Biochemist: The target is a DNA-binding protein from Gammaproteobacteria, perhaps one domain of it: MMKKQRSNLKRDIRLKSMTPEELASHLNVSERTLAKWRSIGHPNIPYMKVGRCVRYNISDLEDYLAKHTINNVEV
The binder is a nanobody, and this is the starting version, our first working design: DVQLVESGGGLVQAGGSLRLSCAASGFYSLFSISYWGRQAPGKGREWVSGITQLGSYIAYASSVKGRFTISRDNAKNTLYLQMNNLKPEDTALYYCVKKRLLVEGQRLPGEPNSYWGQGTQVTVSS

In silico complex, binder last:
Amino acid sequence: MMKKQRSNLKRDIRLKSMTPEELASHLNVSERTLAKWRSIGHPNIPYMKVGRCVRYNISDLEDYLAKHTINNVEV
Amino acid sequence: DVQLVESGGGLVQAGGSLRLSCAASGFYSLFSISYWGRQAPGKGREWVSGITQLGSYIAYASSVKGRFTISRDNAKNTLYLQMNNLKPEDTALYYCVKKRLLVEGQRLPGEPNSYWGQGTQVTVSS
């Protein structure tokens, strides 16, 4: 689903945070998987709670993913 | 389909400057890193500098820090490398790479995780 939709980079860049549903779609995982990761703490994907709602800050995610990827990038 | 096309290479004297560009088409991922690598004749490939899509993470190899500046223009889907105070040691084929940022061990079925340009030659004379 996600890879077959045309993406709007300008719109996605303007987003500040994602719901678990939105992030699950971007990562091609289930919301249950995201909930398991939060509960176990591994992978330690950054998130925040606003009341009872979970939000994922996009810049924090980008930085986290980059730091966990950089030692594995090919040249 | 995905294409990365480098430009801006050339012959320059030591102390000079060049600006490399890497135009990308056909690839979109909010979670991606774009980076430059280089390969001098008879030597191994070296990672030079990288930047994430939103610029929240930027890094440089120690050999170029302070002399090179990476940037991007998301409206043009173009990656840049400003190279100042060039040295003969910077002579190399410079290529860009765009890589999906994935959670540890994750893969997206049916697509490569990295896309590579063919490179642009930079030659720095004494």
Residues are numbered sequentially along each chain. Where do the two meet?

Structural biologist: On the target, mostly along helices. Leu23, Leu27, Trp37, Ile58, Leu61 and Leu65 offer a greasy surface, Glu62 adds a negative charge beside it, and Val73 to Val75 form a tail at the edge. On the binder, Phe31 in CDR1 sits among Met18, Leu23, Ile58, Leu61 and Leu65. CDR2 gathers around Glu62, and CDR3 covers Leu27, Trp37 and Leu65. Both the poses and the binding verdicts we discuss are computed; nobody has measured them. A mutant becomes the working design only if it is predicted to bind better.

Biochemist: In what direction, if any, would glycine in place of Ser56 with tyrosine in place of Leu101 move binding to the target?

Structural biologist: Downward, and far, by prediction. In the working design, Ser56 in CDR2 hydrogen-bonds to the target's Glu62 through both backbone and side chain, while Leu101 in CDR3 lies against Leu65, Ala66 and Thr69. The model can't place this mutant with confidence, so there are no new contacts to read. Glycine has no side chain to offer Glu62, which may contribute, but the two replacements can't be separated.

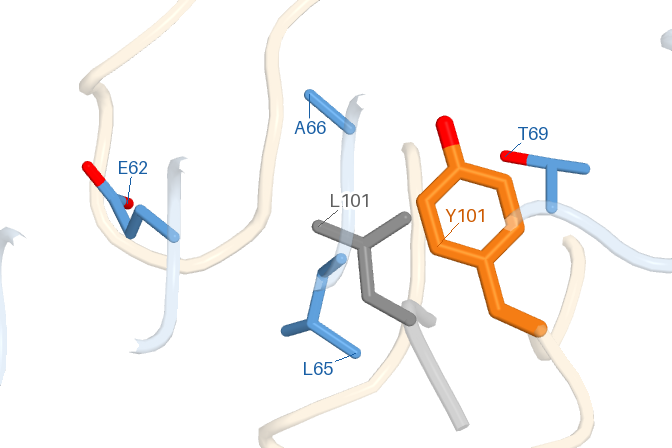
Tyrosine in place of Leu101, with target residues Glu62, Leu65, Ala66 and Thr69; old side chain gray, new one orange, target blue. Only one of the repeated predictions is pictured each time, with dashes for its possible hydrogen bonds; the discussion ignores those that don't recur across predictions.

Biochemist: Is the interaction with the target likely to be reinforced by lysine in place of Tyr28 and tyrosine in place of Leu54?

Structural biologist: No, the model expects it to be undermined. Tyr28, in CDR1, touches the target's Ser7, Leu9 and Asp12 and hydrogen-bonds to Asp12; Lys28 holds nothing steadily, despite its charge being opposite to Asp12's. In CDR2, Tyr54 keeps Ile13 and Glu62 but loses Ile58. The lost ring at position 28 is a plausible contributor, though not an isolated one.

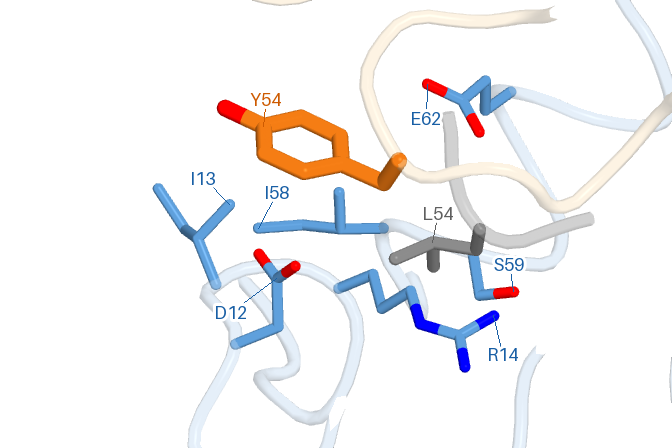
Tyrosine in place of Leu54, near target residues Ile13, Ile58 and Glu62.

Biochemist: I would appreciate knowing whether tyrosine in place of both Leu101 and Leu102 tends to improve or spoil binding to the target.

Structural biologist: It tends to spoil it, badly, in the predictions. Yet Tyr101 still rests on Leu65, Ala66 and Thr69, as the leucine does. Tyr102 loses only a faint touch on Leu65 and Thr69. These contacts don't explain so large a drop.

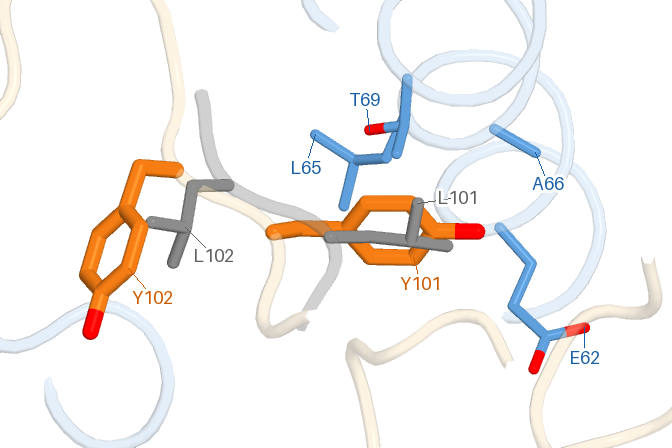
Tyrosine in place of Leu101 and Leu102, with target residues Glu62, Leu65, Ala66 and Thr69.

Biochemist: State how tyrosine in place of Ser56, with phenylalanine in place of Tyr57, alters the interaction between the binder and the target.

Structural biologist: The interaction is predicted to be enhanced, so both replacements enter the working design. Tyr56 gives up the serine's side-chain hydrogen bond to Glu62, keeps the backbone one, and lies against Ser59 and Glu62. Phe57 keeps its neighbor's old footing on Ala66, Lys67 and Ile70 without the hydroxyl. The larger side chain at 56 may cover more of the target, but the pair was judged together.

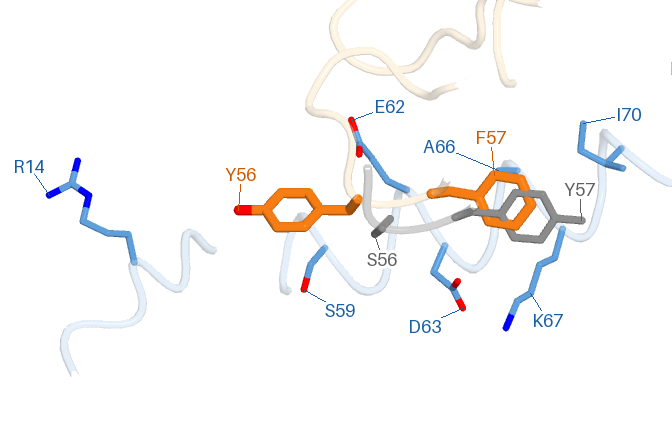
Tyrosine in place of Ser56 and phenylalanine in place of Tyr57, near target residues Ser59, Glu62, Ala66, Lys67 and Ile70.

Biochemist: In what direction, if any, would tyrosine in place of Leu54 and isoleucine in place of Leu101 move binding?

Structural biologist: Far downward, according to the model. Tyr54 actually gains Leu9 and Ile58 while keeping Glu62, including the backbone hydrogen bond. Ile101 holds Leu65 and Thr69 but drops Ala66, and Phe57 leaves Lys67. Those losses look too small to account for the result.

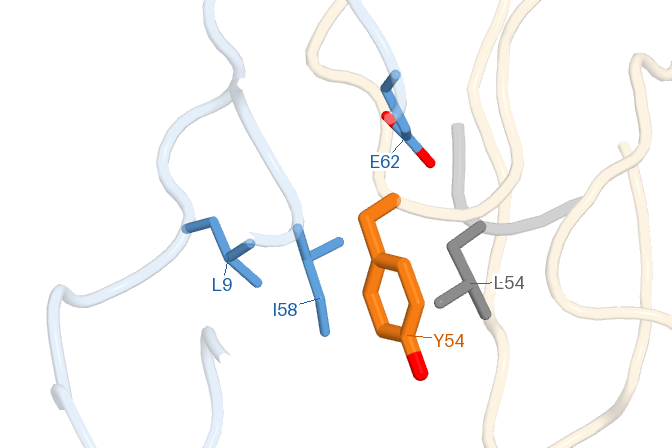
Tyrosine in place of Leu54, with target residues Leu9, Ile58 and Glu62.

Biochemist: Is the interaction likely to be reinforced by proline in place of Val103 and isoleucine in place of Leu108, both in CDR3?

Structural biologist: Yes, likely reinforced, on the computed evidence, and both are carried forward. Val103 touches Leu27, Trp37, Pro43 and Ile45; Pro103 keeps the first two and trades the others for Leu65. Ile108 settles on Asn28, where the leucine only grazes Leu27. Gln106 loses its side-chain hydrogen bond to the backbone of Leu27. Proline is still nonpolar, which probably suits this greasy patch, but neither replacement can claim the gain alone.

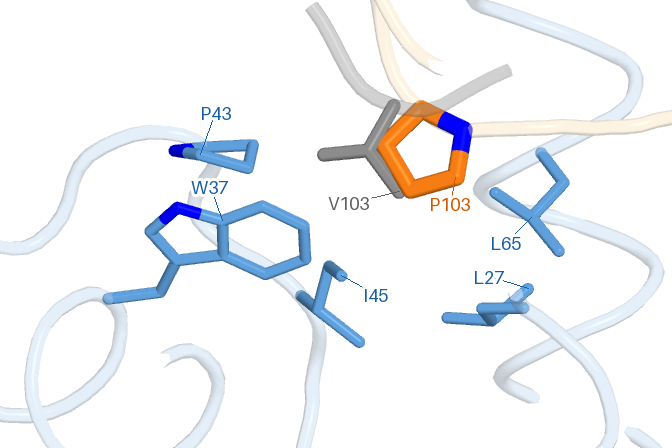
Proline in place of Val103, near target residues Leu27, Trp37, Pro43, Ile45 and Leu65.

Biochemist: Does lysine in place of both Tyr35 and Ala59 tend to improve or spoil binding?

Structural biologist: It is predicted to spoil it. Tyr35, in CDR1, lies on the target's Val73, and its side chain hydrogen-bonds to the backbone of Glu74. Lys35 only grazes Ile70 and Glu74, and Lys59 scarcely meets Asn72. Trp47 and Phe57 also leave Ile70. Losing the tyrosine's ring and hydroxyl is a likely part of the cost.

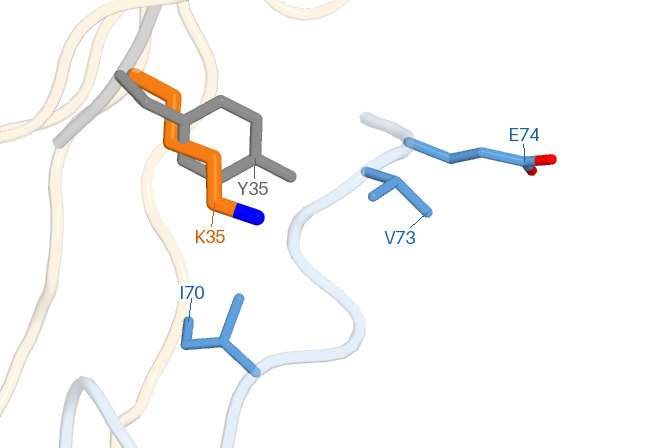
Lysine in place of Tyr35, with target residues Ile70, Val73 and Glu74.

Biochemist: State how glycine in place of Phe31, with threonine in place of Tyr35, alters the interaction.

Structural biologist: The interaction is diminished, severely, in the model's view. Phe31 sits among the target's Met18, Leu23, His26, Leu61 and Leu65, and Tyr35 serves the Val73–Glu74 edge. No trustworthy pose emerges for the mutant. Glycine leaves nothing to fill that greasy site, which probably matters, although Thr35 may share the blame.

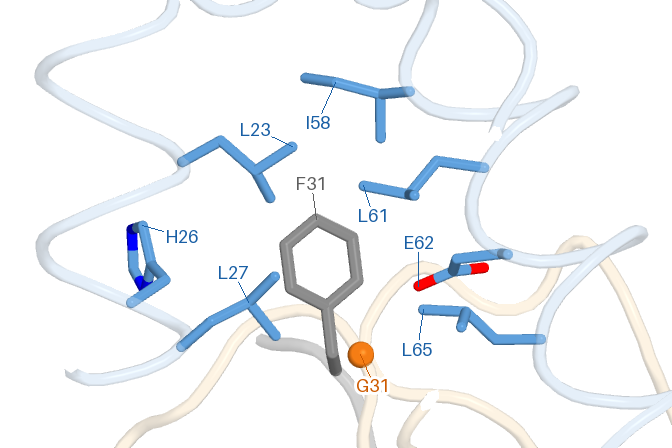
Glycine in place of Phe31, near target residues Leu23, His26, Leu61 and Leu65.

Biochemist: In what direction, if any, would phenylalanine in place of Tyr35 and tryptophan in place of Tyr56 move binding?

Structural biologist: Downward, by prediction. Phe35 stays on Val73 but, lacking a hydroxyl, loses the hydrogen bond to the backbone of Glu74. Trp56 keeps every contact of Tyr56. Elsewhere, Tyr28 lets go of Asn8, Leu9 and Asp12. The missing hydroxyl at 35 is a reasonable suspect, not a proven one.

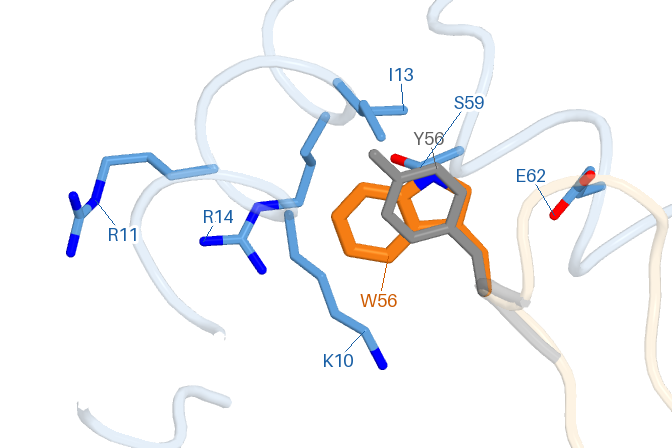
Tryptophan in place of Tyr56, with the old binder laid onto the new pose and target residues including Ser59 and Glu62.

Biochemist: Is the interaction likely to be reinforced by three replacements: asparagine for Thr52, lysine for Leu54 and asparagine for Ser114?

Structural biologist: No, likely undermined, and by a wide margin, the model says. Thr52 packs against and hydrogen-bonds to Glu62; Asn52 does neither. Lys54 gains a salt bridge with Glu62 and a hydrogen bond to Ser59, but loses Ile13 and its backbone hydrogen bond to Glu62. Asn114 gains a hydrogen bond to Glu74. The new polar contacts apparently don't repay what is lost.

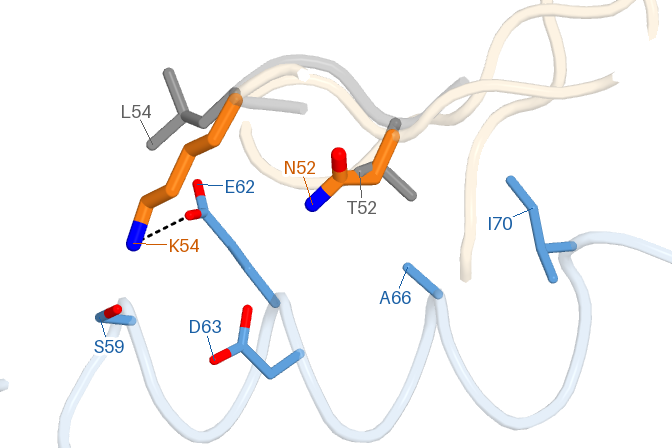
Asparagine in place of Thr52 and lysine in place of Leu54, with the old binder laid onto the new pose, near target residues Ser59, Glu62, Asp63, Ala66 and Ile70.

Biochemist: Does aspartate in place of Tyr56, with isoleucine in place of Pro109, tend to improve or spoil binding?

Structural biologist: It tends to spoil it, with a large predicted loss. Asp56 hydrogen-bonds to Ser59 but brings a negative charge close to negative Glu62, and the tyrosine's packing and backbone hydrogen bond there are gone. Ile109 only brushes Asn28, just as the proline does. Repulsion at Glu62 is the likeliest reading.

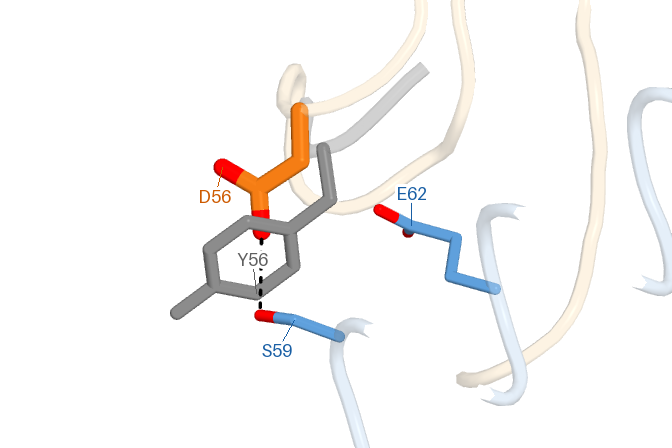
Aspartate in place of Tyr56, with target residues Ser59 and Glu62.

Biochemist: State how isoleucine in place of Tyr28, tyrosine in place of Phe31 and proline in place of Leu54 together alter the interaction.

Structural biologist: It is predicted to be greatly diminished. The working design has Tyr28 on Asn8, Leu9 and Asp12, Phe31 in its greasy site, and Leu54 on Ile13 and Glu62. The mutant has no reliable pose. Tyrosine would bring a polar hydroxyl to Phe31's greasy surroundings, a possible factor, but three changes at once leave the cause open.

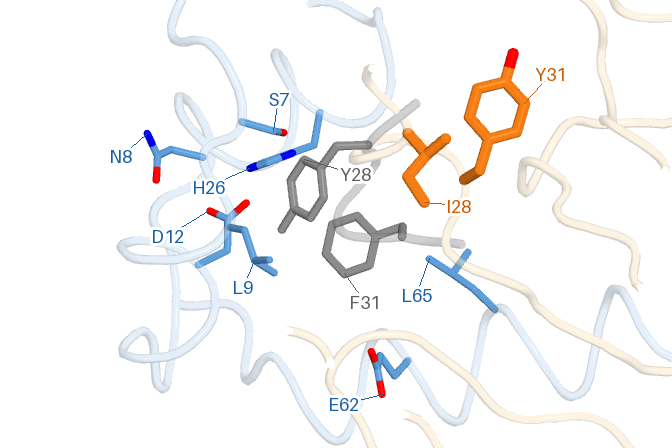
Isoleucine in place of Tyr28 and tyrosine in place of Phe31, laid onto the earlier design's pose, near target residues Asn8, Leu9, Asp12, His26 and Leu65.

Biochemist: In what direction, if any, would tryptophan in place of Phe31 and isoleucine in place of Pro103 move binding?

Structural biologist: Downward again, and far, in the computed ranking. Trp31 keeps Met18, His26, Leu61 and Leu65, adds a hydrogen bond to His26, and loses Leu23. Ile103 keeps the proline's contacts and adds Pro43 and Ile45. On contacts alone, the mutant looks respectable. Tryptophan's extra bulk may fit poorly, but the contacts don't settle it.

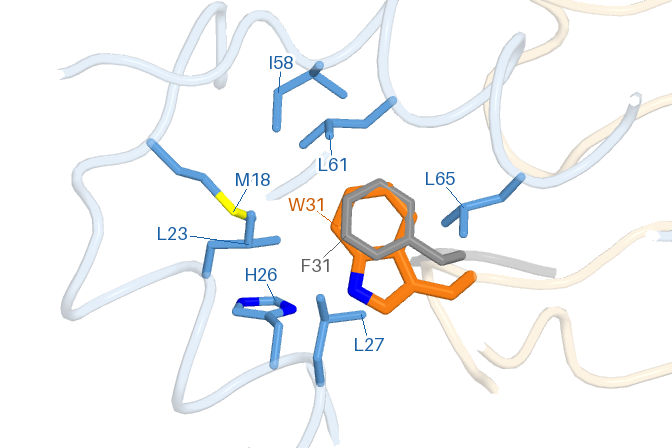
Tryptophan in place of Phe31, with target residues Met18, Leu23, His26, Leu61 and Leu65.

Biochemist: Is the interaction likely to be reinforced by alanine in place of Ser29, proline in place of Glu104 and alanine in place of Ser114?

Structural biologist: Yes, likely reinforced, the model predicts, and all three join the working design. None makes a steady contact: Ala29 touches nothing, Pro104 grazes Pro43, and Ala114 grazes Glu74 as the serine does. Phe31 gains Glu62 and Tyr95 gains Val75, while Trp47 loses Val75 and Phe57 loses Ile70. The contacts don't explain the improvement.

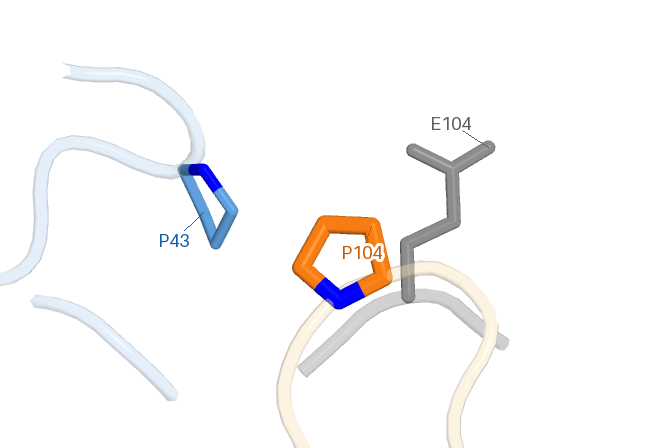
Proline in place of Glu104, with target residue Pro43.

Biochemist: Does proline in place of Phe57, with alanine in place of Ile108, tend to improve or spoil binding?

Structural biologist: It tends to spoil it, heavily, by prediction. Pro57 abandons Ala66 and Lys67, and Ala108 no longer reaches Asn28. The damage spreads through CDR2: Tyr56 loses Ser59, and both Gly55 and Tyr56 lose their backbone hydrogen bonds to Glu62. Both new side chains are smaller, which may explain their own lost contacts.

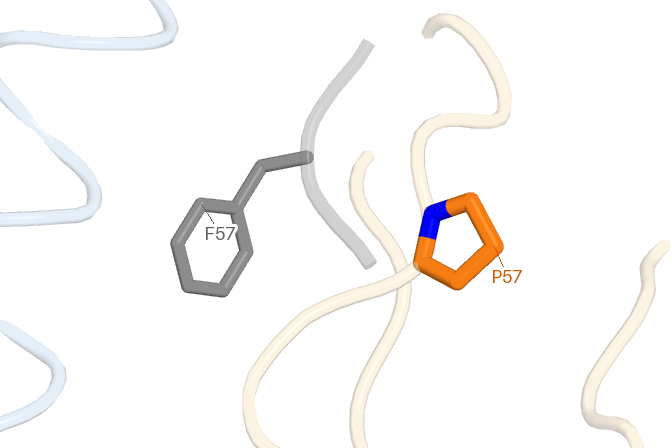
Proline in place of Phe57, with the old binder laid onto the new pose; no target residue is close enough to be drawn.

Biochemist: State how asparagine in place of Phe31 and glutamate in place of Tyr35 alter the interaction.

Structural biologist: The interaction is expected to be much diminished. Asn31 keeps only His26, now with a side-chain hydrogen bond to its backbone, and gives up Met18, Leu23, Leu61, Glu62 and Leu65. Glu35 merely grazes Ile70. The whole pose shifts, and Lys99 leaves Thr69. A small polar side chain seems a poor substitute for the ring at 31, though Glu35 clouds the verdict.

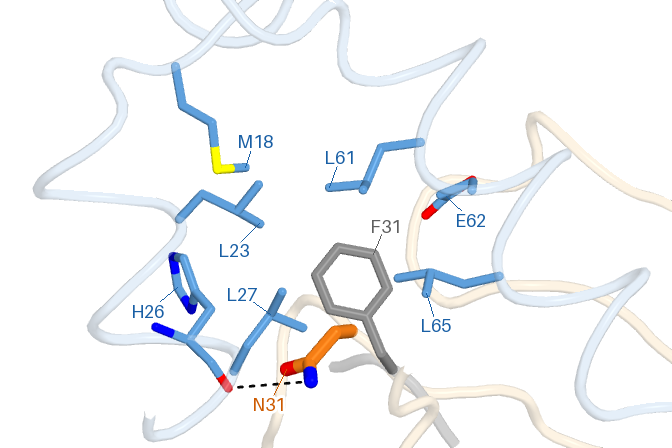
Asparagine in place of Phe31, near target residues Met18, Leu23, His26, Leu61, Glu62 and Leu65.

Biochemist: In what direction, if any, would lysine in place of Tyr56, asparagine in place of Phe57 and glutamine in place of Ile108 move binding?

Structural biologist: Downward, the predictions say. Lys56 forms a salt bridge with Asp63 and a hydrogen bond to Ser59, but leaves Glu62. Asn57 hydrogen-bonds to Glu62 and Asp63, keeps Ala66 and loses Lys67. Gln108 stays on Asn28. Meanwhile Gln53 and Gly55 lose their backbone hydrogen bonds to Glu62. The added polar contacts seem not to compensate.

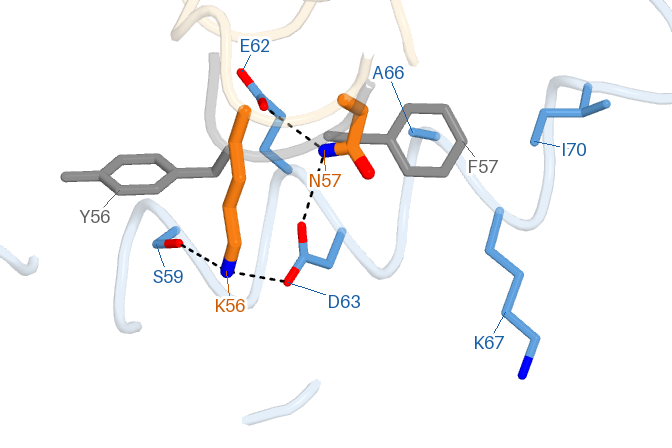
Lysine in place of Tyr56 and asparagine in place of Phe57, near target residues Ser59, Glu62, Asp63, Ala66 and Lys67.

Biochemist: Is the interaction likely to be reinforced by asparagine in place of Phe31 and histidine in place of Gly55?

Structural biologist: No, likely undermined, and the predicted loss is large. Phe31 has its broad greasy footing to lose, and Gly55 a backbone hydrogen bond to Glu62. The model finds no dependable pose, so the mutant's contacts can't be read. Asparagine's polarity and smaller size probably hurt at 31, but His55 may also contribute.

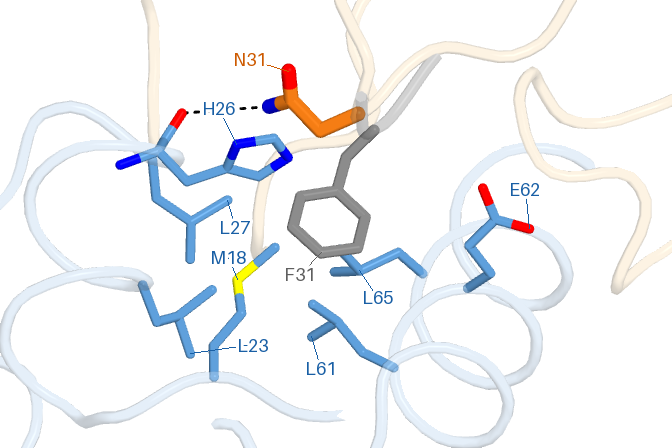
Asparagine in place of Phe31, with target residues Met18, Leu23, His26, Leu61, Glu62 and Leu65.

Biochemist: Which design finishes best, and what does it carry?

Structural biologist: The working design that took in Ala29, Pro104 and Ala114, on top of Tyr56, Phe57, Pro103 and Ile108. It is predicted to bind far better than the starting version, with a confident interface. Its sequence is: DVQLVESGGGLVQAGGSLRLSCAASGFYALFSISYWGRQAPGKGREWVSGITQLGYFIAYASSVKGRFTISRDNAKNTLYLQMNNLKPEDTALYYCVKKRLLPPGQRIPGEPNAYWGQGTQVTVSS

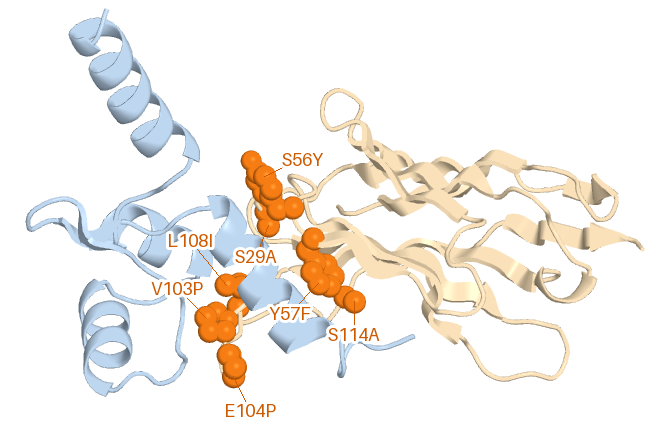
The whole final complex, target pale blue and binder pale orange, with the side chains that differ from the start as orange spheres.

Biochemist: So what does this target want from a binder?

Structural biologist: The predictions favor a greasy aromatic core with well-placed hydrogen bonds around it. Position 31 wants phenylalanine: glycine, tyrosine, tryptophan and asparagine all appear in much weaker mutants, though always with partners. Position 35 wants tyrosine, for Val73 and the backbone of Glu74; even phenylalanine appears only in a losing pair.

In CDR2, the favored set is Thr52 and Leu54 at Glu62, Tyr56 over Ser59 and Glu62, and Phe57 on Ala66 and Lys67. In CDR3, it is Leu101 against Leu65, Ala66 and Thr69, Pro103 by Leu27 and Trp37, and Ile108 on Asn28.

What to avoid is a negative charge facing Glu62, and small or polar side chains where the rings sit. Nor is lysine an easy answer to the target's acids: at 54 and 56 it gains salt bridges, yet both mutants are predicted to be weaker. Since every mutant combined replacements, these are preferences for whole sets, not proven effects of single residues. Contact lists have limits too: some mutants keep most of their contacts and still fall far behind.